Side-chain swaps in a nanobody designed against a Chitinophaga protein

The target is an immunity protein 40 domain-containing protein from Chitinophaga.

Target sequence: MKLVGFIKELDNYDWASPLCNELGEESNAEELVNNIISYLEKGKLILGWMGYFVDLRTQDPIAPHAFLTDGVWVWPSYYLYYLKMYPQYKLDNSFINYLREKNFVIGEILNEDAILNEFIEKLKN

Starting nanobody, numbered sequentially along the chain: EVQLVESGGGVVQPGGSLRLSCVASRISDRSDYMAWYRQTPGNQRDWLATIFTDYFEIYADSVKGRFTVSRDNAKNTVYLQMNSLRPEDTALYYCRDLFTRYWGQGTLVTVSS

The predicted pose of the binder on its target:
Amino acid sequence: MKLVGFIKELDNYDWASPLCNELGEESNAEELVNNIISYLEKGKLILGWMGYFVDLRTQDPIAPHAFLTDGVWVWPSYYLYYLKMYPQYKLDNSFINYLREKNFVIGEILNEDAILNEFIEKLKN
Amino acid sequence: EVQLVESGGGVVQPGGSLRLSCVASRISDRSDYMAWYRQTPGNQRDWLATIFTDYFEIYADSVKGRFTVSRDNAKNTVYLQMNSLRPEDTALYYCRDLFTRYWGQGTLVTVSS
């Protein structure tokens, strides 16, 4: 499985980057962002906890503690929010190319248990 | 400019229910993040609930299980269903568009016997 959209200040994983490193100089095309968000909204929840994530600048609660998948990638629930609210949020080229190959259509997700197990092993390291 | 108009407030006895509405007058096709807050005199506004399209609903611990946020996109309206109301729920209730950060004008809820 592959990971996208993790922000170190929110998840505190060693492999995640700080928000400041995830912001670029150019704004993303609005249509592209909307297509990504529509895809991510169809993800399957694989793991969640009590509590919520916040906007780091305002401290407003914006997402539950949850992680979602499409059977190949895993993302945190807050990824959709940061894509929408931060127009300069850097896009992961590997993820975008993957989405374009699928025409932004999420397929049926049959392997969520396997993805969860792999994700849990990643979190332990 | 976005204008948010809250309605549905009133006087209710403890244990009663009310449904608040928040209508946006100038929304694009998507008002992605809407939230409810309340304020008592002399205090800051307290966050209650957030709804993101049909995707997420999150609640403050103080209202979880009693309040439900929902939306009707065809009417550009967000609702707050309040059940099992208590005197400490007496406040001015606001909705907020988290994208534009605009506030509504508020609707008063009074819970008293």
């Amino acid at each position: 499985m592959k990971l996208v959209g993790f922000i170190k200040e929110l998840d505190n994983y060693d492999w995640a980057s700080p928000l400041c490193n995830e912001l670029g100089e150019e704004s993303n095309a609005e249509e592209l962002v909307n297509n990504i968000i529509s895809y991510l909204e169809k993800g399957k929840l694989i793991l969640g906890w009590m509590g919520y994530f916040v906007d780091l600048r305002t401290q407003d609660p914006i997402a539950p503690h949850a992680f979602l998948t499409d059977g190949v990638w895993v993302w945190p629930s807050y990824y959709l929010y940061y894509l929408k609210m931060y127009p300069q949020y850097k896009l992961d080229n590997s993820f975008i190319n993957y989405l374009r190959e699928k025409n932004f259509v999420i397929g049926e997700i049959l392997n969520e248990d396997a993805i969860l197990n792999e994700f849990i092993e990643k979190l332990k390291n | 400019e976005v204008q948010l108009v809250e309605s549905g407030g009133g006087v209710v006895q403890p244990g009663g229910s009310l449904r608040l509405s928040c209508v946006a007058s100038r929304i694009s096709d998507r008002s992605d993040y809407m939230a409810w807050y309340r304020q008592t005199p002399g205090n800051q506004r307290d966050w209650l609930a957030t709804i993101f399209t049909d995707y997420f609903e999150i609640y403050a611990d103080s209202v979880k299980g009693r309040f439900t946020v929902s939306r009707d996109n065809a009417k550009n309206t967000v609702y707050l269903q309040m059940n099992s109301l208590r005197p400490e729920d007496t406040a001015l209730y606001y909705c907020r568009d988290l994208f534009t950060r605009y506030w509504g004008q508020g609707t008063l809820v009074t819970v008293s016997s």

All structures and outcomes here are computed predictions of the interface, and none has been tested by experiment.

Variant 1. The binder swaps I58L in CDR2 and L98I and F99L in CDR3 are together predicted to be beneficial. L98 only grazed the target, whereas I98 rests against target D60 and Y81. L99 keeps the phenylalanine's contacts with target K84 and M85 and adds Y81. L58 stays on target P61, A63 and P64 but leaves Y52 and I62. Elsewhere, binder R96 packs against its salt-bridge partner, target D60, while binder R101 comes near the like-charged target R57. Better nonpolar packing around Y81 may explain the gain, and all three swaps are carried forward.

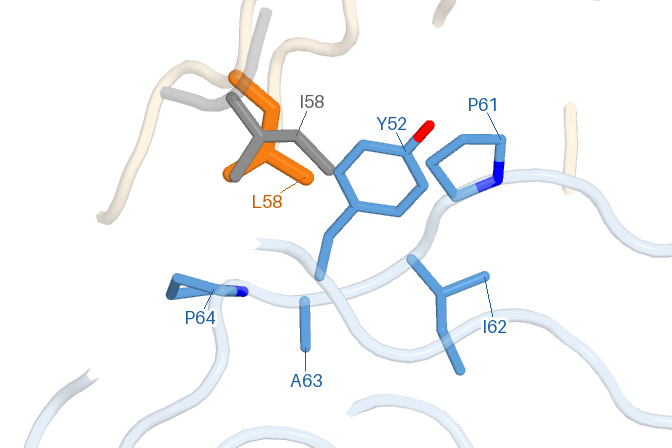
I58L beside target Y52 and P61 to P64, with the old side chain gray, the new one orange and target residues blue. Each close-up shows one of several predicted models, with close polar atoms joined by dashes; the text follows the consensus of the predictions, so the two can differ.

Variant 2. With Y55F and L58P in CDR2 and I98L in CDR3, the predicted effect is strongly negative. No reliable binding pose emerges. Binder Y55 lay against target E41 and L80, and phenylalanine keeps its ring but lacks the hydroxyl. Proline at 58 removes a backbone NH and could distort the segment facing target P61, A63 and P64. Since the starting design accommodated L98, the CDR2 swaps are the likelier causes.

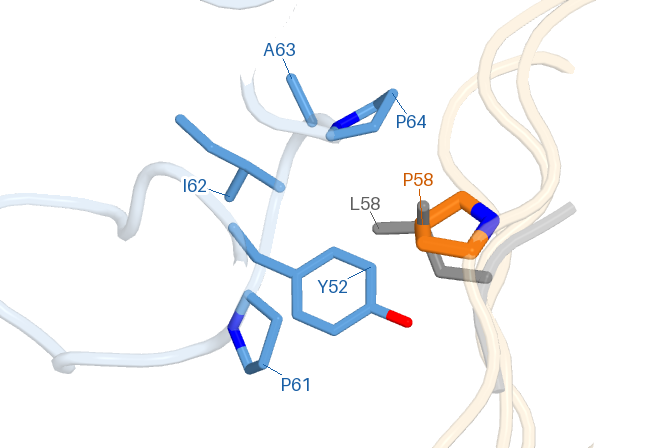
L58P with target Y52 and P61 to P64.

Variant 3. D32Q in CDR1, Y55N in CDR2 and L99F in CDR3 are predicted to be highly deleterious. The binder can no longer be placed with confidence. Glutamine lacks the charge that paired binder D32 with target K84, and asparagine offers much less surface than tyrosine to target E41 and L80. F99 was tolerated at the start, so suspicion falls on the other swaps, which this variant cannot separate.

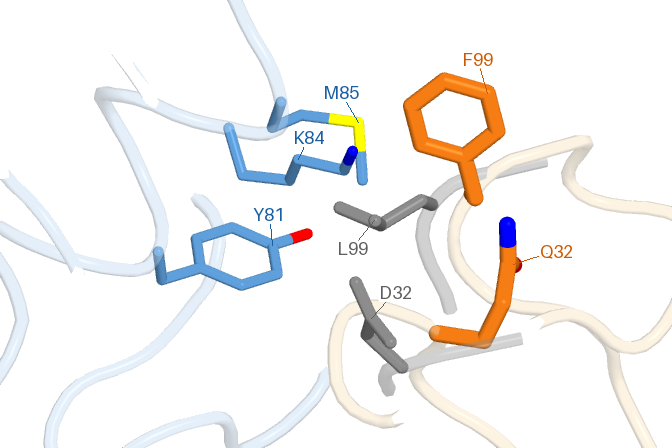
L99F and D32Q with target Y81, K84 and M85.

Variant 4. Combining F52M, F56Y and L58F, all in CDR2, has a large negative predicted effect. Binder F52 packed against target L80 and K84, while F56 and L58 shared the target strand around A63 and P64. The swaps stay largely hydrophobic, yet the model finds no convincing pose. A flexible methionine, an added hydroxyl and a bulkier ring may together spoil a fit that depends on shape.

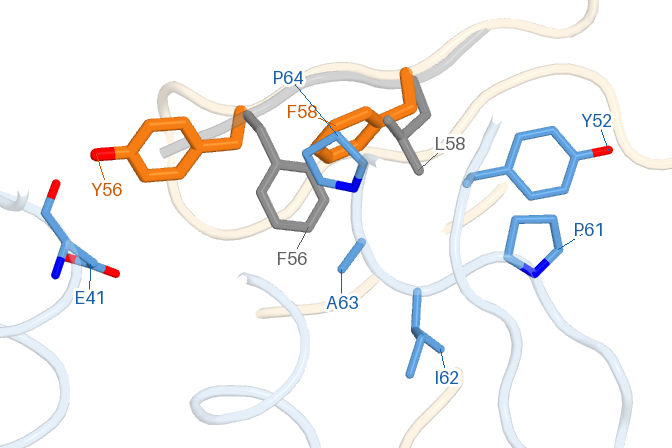
L58F and F56Y laid onto the earlier pose, with target E41, Y52 and P61 to P64.

Variant 5. S31L in CDR1, T53S in CDR2 and R101G in CDR3 are predicted to be beneficial. Binder R101 touched target T58 but sat close to target R57, and glycine removes both the contact and the like-charge pairing. Relief of that repulsion is a plausible explanation, although no variant isolates it. S53 only brushes target E41, to which T53 made a hydrogen bond, and position 31 has no stable contact before or after. This becomes the best design so far.

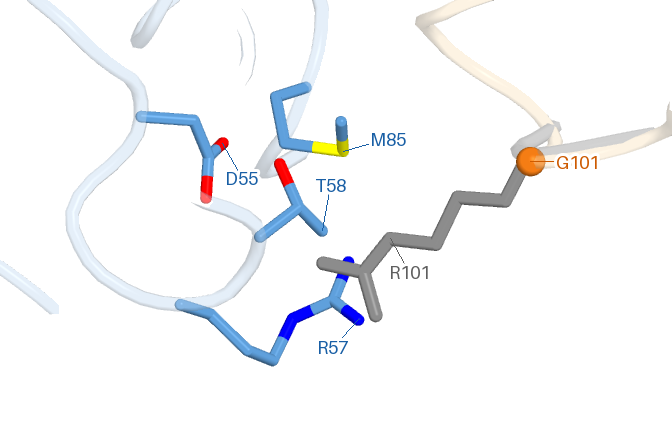
R101G with target D55, R57, T58 and M85.

Variant 6. For the CDR1 swaps S28I and R30N, the predicted effect is positive. Neither position touches the target consistently in either form, but other contacts shift. Binder L31 now meets target N34, and S53 forms a hydrogen bond to target E41. Binder Y33 moves its hydrogen bond from the backbone of target I62 to that of Y81. Binder D32 loses its packing and salt bridge with target K84, so that pair appears dispensable. The swaps may act indirectly through loop shape, though the contacts do not establish this. Both are retained.

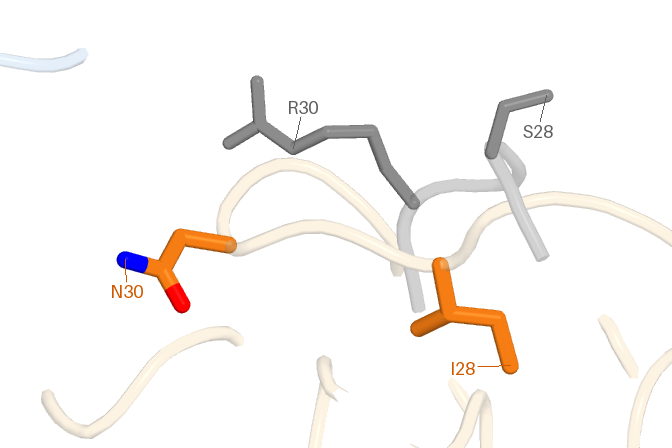
R30N and S28I, with the old binder laid onto the new pose and no target residue near enough to draw.

Variant 7. The CDR2 pair Y55G and L58I is predicted to be strongly deleterious. The pose becomes uncertain. In the best design so far, binder Y55 rests on target E41 and L58 covers target P61 through P64. Isoleucine at 58 supported a pose in the starting design, which points toward Y55G. Glycine removes the whole side chain and may also loosen the loop.

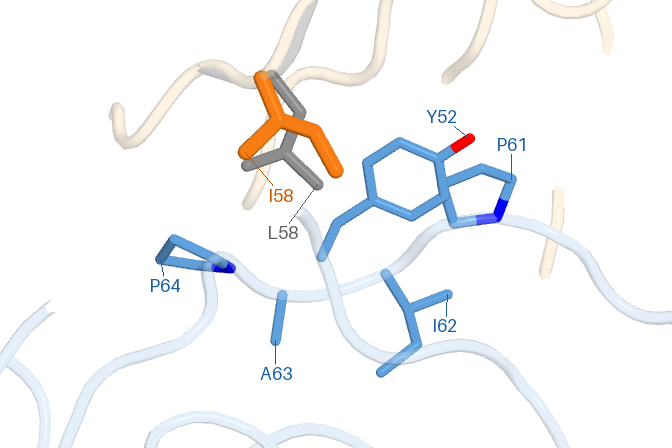
L58I laid onto the earlier pose, with target Y52 and P61 to P64.

Variant 8. T50S and F52R, both in CDR2, give a sharply negative predicted effect. Binder T50 made a hydrogen bond to the backbone of target P61, and F52 packed against target E41 and L80. Serine retains a hydroxyl, and arginine could in principle pair with E41, but no dependable pose results. A flexible, charged chain is probably a poor substitute for a ring against L80, although the lost threonine methyl may also matter.

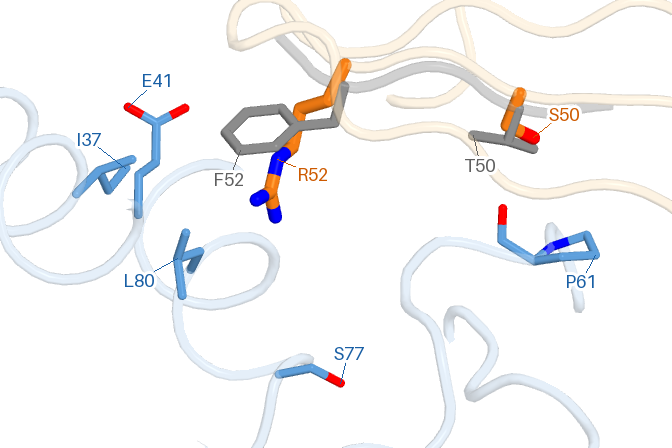
F52R and T50S laid onto the earlier pose, with target I37, E41, P61, S77 and L80.

Variant 9. Swapping Y55R and F56M in CDR2 is predicted to be highly deleterious. The model does not settle on a binding arrangement. The original rings lay against target E41 and P64, respectively, and both give way to flexible chains. Aromatic faces often stack well on proline, which may be why F56 suits P64. Any attraction between the new arginine and E41 seems insufficient to compensate.

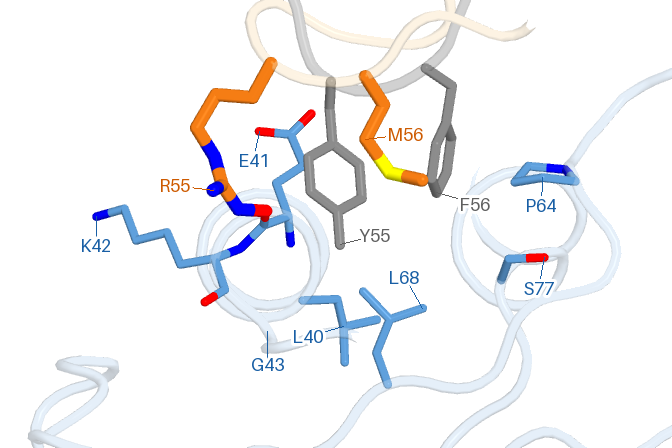
Y55R and F56M with target L40 to G43, P64, L68 and S77.

Variant 10. With F56S in CDR2 and L99M in CDR3, the predicted effect is markedly negative. No trustworthy pose remains. Serine is too small and polar to cover target P64 as binder F56 did. Methionine is a milder substitute for L99, which sat against target Y81, K84 and M85. Position 99 has accommodated both leucine and phenylalanine, so the lost ring at 56 is the more probable cause.

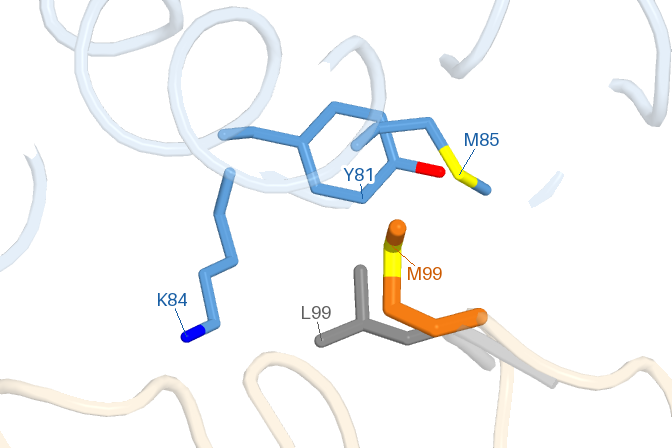
L99M laid onto the earlier pose, with target Y81, K84 and M85.

Variant 11. Y33N in CDR1, with F52Y and F56Y in CDR2, is predicted to be strongly deleterious. The binder adopts a different pose. Its N33 makes a hydrogen bond to target Y86, replacing the tyrosine's contacts with target I62 and Y81. The new tyrosine at 52 leaves target E41 and L80 for E9, L19 and L56, with a hydrogen bond to E9. The one at 56 leaves target P64 for E9 and L56. Losing a ring and adding hydroxyls may disfavor the original site, and the new contacts do not make up for it.

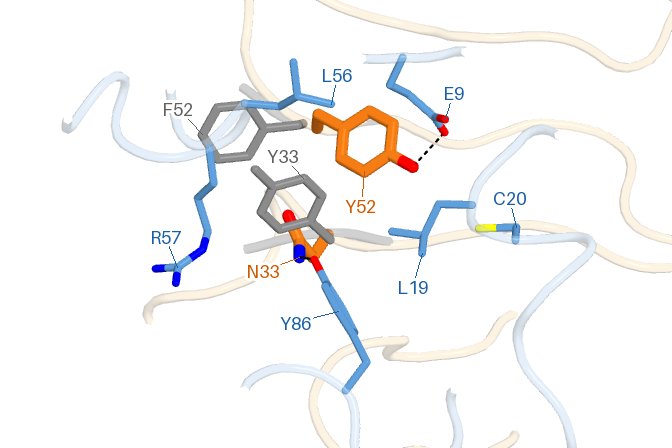
F52Y and Y33N, with the old binder laid onto the new pose, beside target E9, L19, C20, L56, R57 and Y86.

Variant 12. The predicted effect of F52L, Y55G and F56G in CDR2 is strongly negative. Together they remove the loop's aromatic rings, which covered target E41, L80 and P64, and the binder has no well-defined placement. Leucine preserves some nonpolar bulk, but adjacent glycines offer no side chains and probably make the loop more mobile.

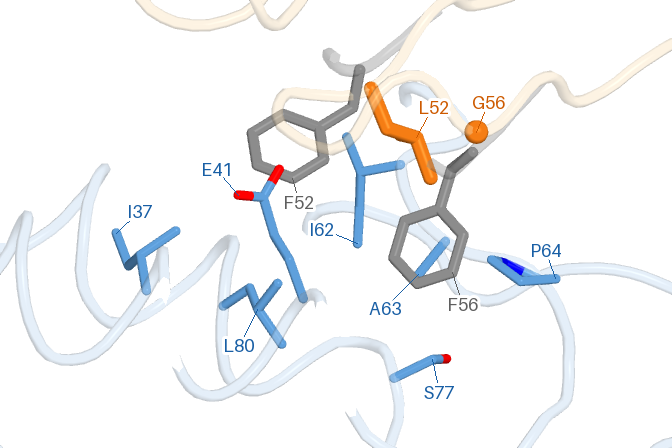
F52L and F56G laid onto the earlier pose, with target I37, E41, I62 to P64, S77 and L80.

Variant 13. T50Y and L58Y in CDR2 are predicted to be very deleterious. Again the pose is unresolved. Binder T50 reached the backbone of target P61 with a short hydroxyl-bearing side chain, and L58 fitted along target P61 through P64. Tyrosine holds its hydroxyl much farther out and needs more room, so crowding against this stretch is a reasonable inference.

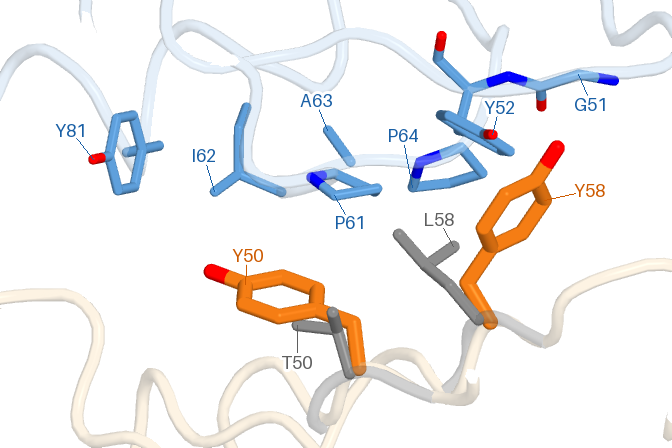
L58Y and T50Y laid onto the earlier pose, with target G51, Y52, P61 to P64 and Y81.

Variant 14. S53A and Y55R in CDR2, together with R96A in CDR3, have a large negative predicted effect. No credible complex is modelled. Alanine at 53 cannot hydrogen-bond to target E41, and arginine at 55 replaces the ring that lay on that residue. Alanine at 96 forfeits the salt bridge and packing with target D60. Both acidic sites lose their established partners at once, so their contributions cannot be separated.

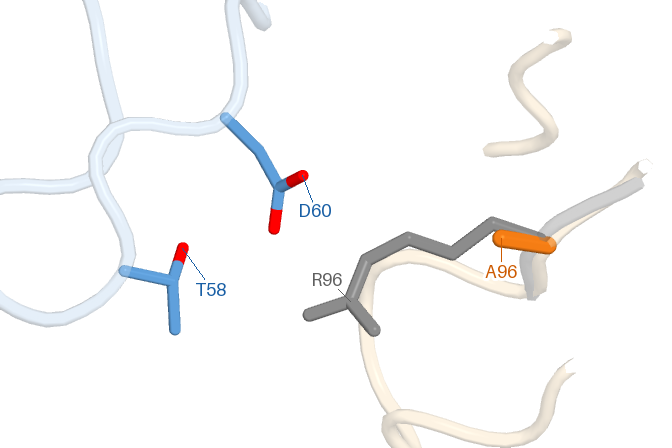
R96A laid onto the earlier pose, with target T58 and D60.

Variant 15. Y33V in CDR1, Y55L in CDR2 and R96Q in CDR3 are predicted to be highly deleterious. The binder's position becomes indeterminate. Valine lacks the reach and hydroxyl with which Y33 engaged target I62 and Y81, and leucine presents no flat face to target E41. Glutamine can donate hydrogen bonds but cannot balance the charge of target D60. Any of these losses could contribute.

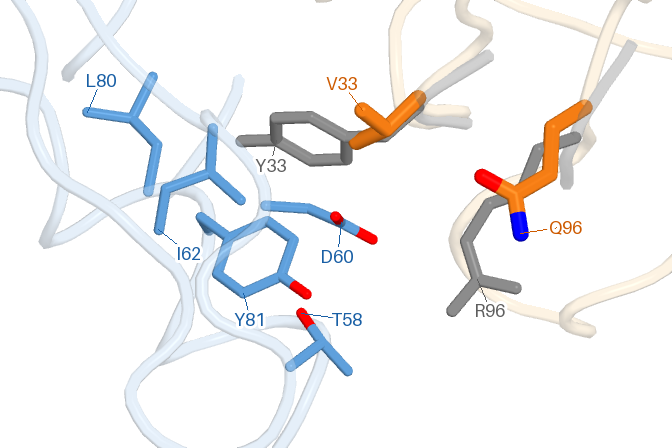
Y33V and R96Q with target T58, D60, I62, L80 and Y81.

Variant 16. For Y33T in CDR1, S53L in CDR2 and L99V in CDR3, the predicted effect is negative. A pose persists, with T33 still touching target Y81 but losing I62 and the backbone hydrogen bond. L53 gives up the hydrogen bond to target E41 and only skims I37, E41 and K84. V99 keeps target M85 but loses Y81 and K84. Binder F52 gains target Y81 and K84, and F56 gains A63, while binder L31 and I98 lose target N34 and Y81, respectively. The lost hydrogen bonds and shorter side chains at 33 and 99 seem to outweigh these gains.

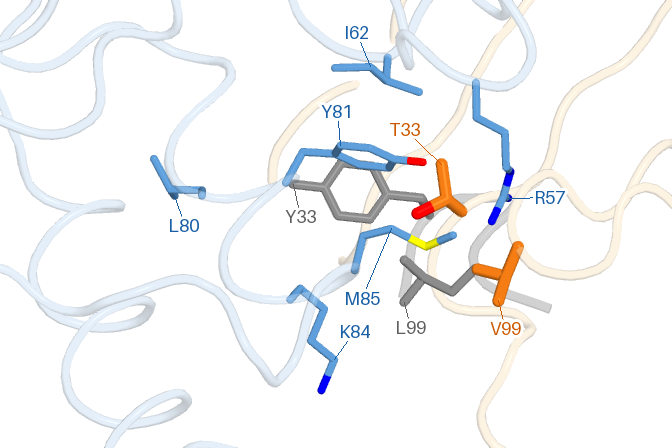
Y33T and L99V with target R57, I62, L80, Y81, K84 and M85.

The best design overall is variant 6, which carries S28I, R30N, S31L, T53S, I58L, L98I, F99L and R101G. It is predicted to be far better than the start, although confidence in its interface is only moderate.

Final sequence: EVQLVESGGGVVQPGGSLRLSCVASRIIDNLDYMAWYRQTPGNQRDWLATIFSDYFELYADSVKGRFTVSRDNAKNTVYLQMNSLRPEDTALYYCRDILTGYWGQGTLVTVSS

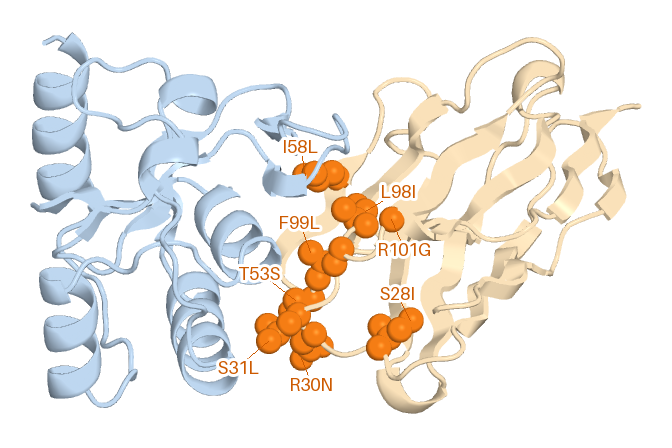
The final complex, with the target pale blue, the binder pale orange and side chains that differ from the start as orange spheres.

On this target, the predictions favor shaped, nonpolar packing supported by a few polar contacts. The target's P61 to P64 stretch takes leucine at binder position 58, phenylalanine at 56 and a small hydroxyl-bearing residue at 50, with framework W47 covering target Y52 and P61. The helical surface of target Y81, K84 and M85 suits binder Y33, I98 and L99. Target E41 is met by binder S53 and the rings of Y55 and F52, the latter also covering target L80. Target D60 pairs with binder R96 and accepts a hydrogen bond from framework Y37.

The predictions argue against replacing the binder's F52, Y55 or F56, since every variant that altered any of them lost or changed its pose. They also disfavor large rings at 50 and 58, shorter side chains at 33 and 99, loss of the charge at 96, and a positive charge near target R57. Because the swaps always came in groups, each of these single-position preferences remains an inference.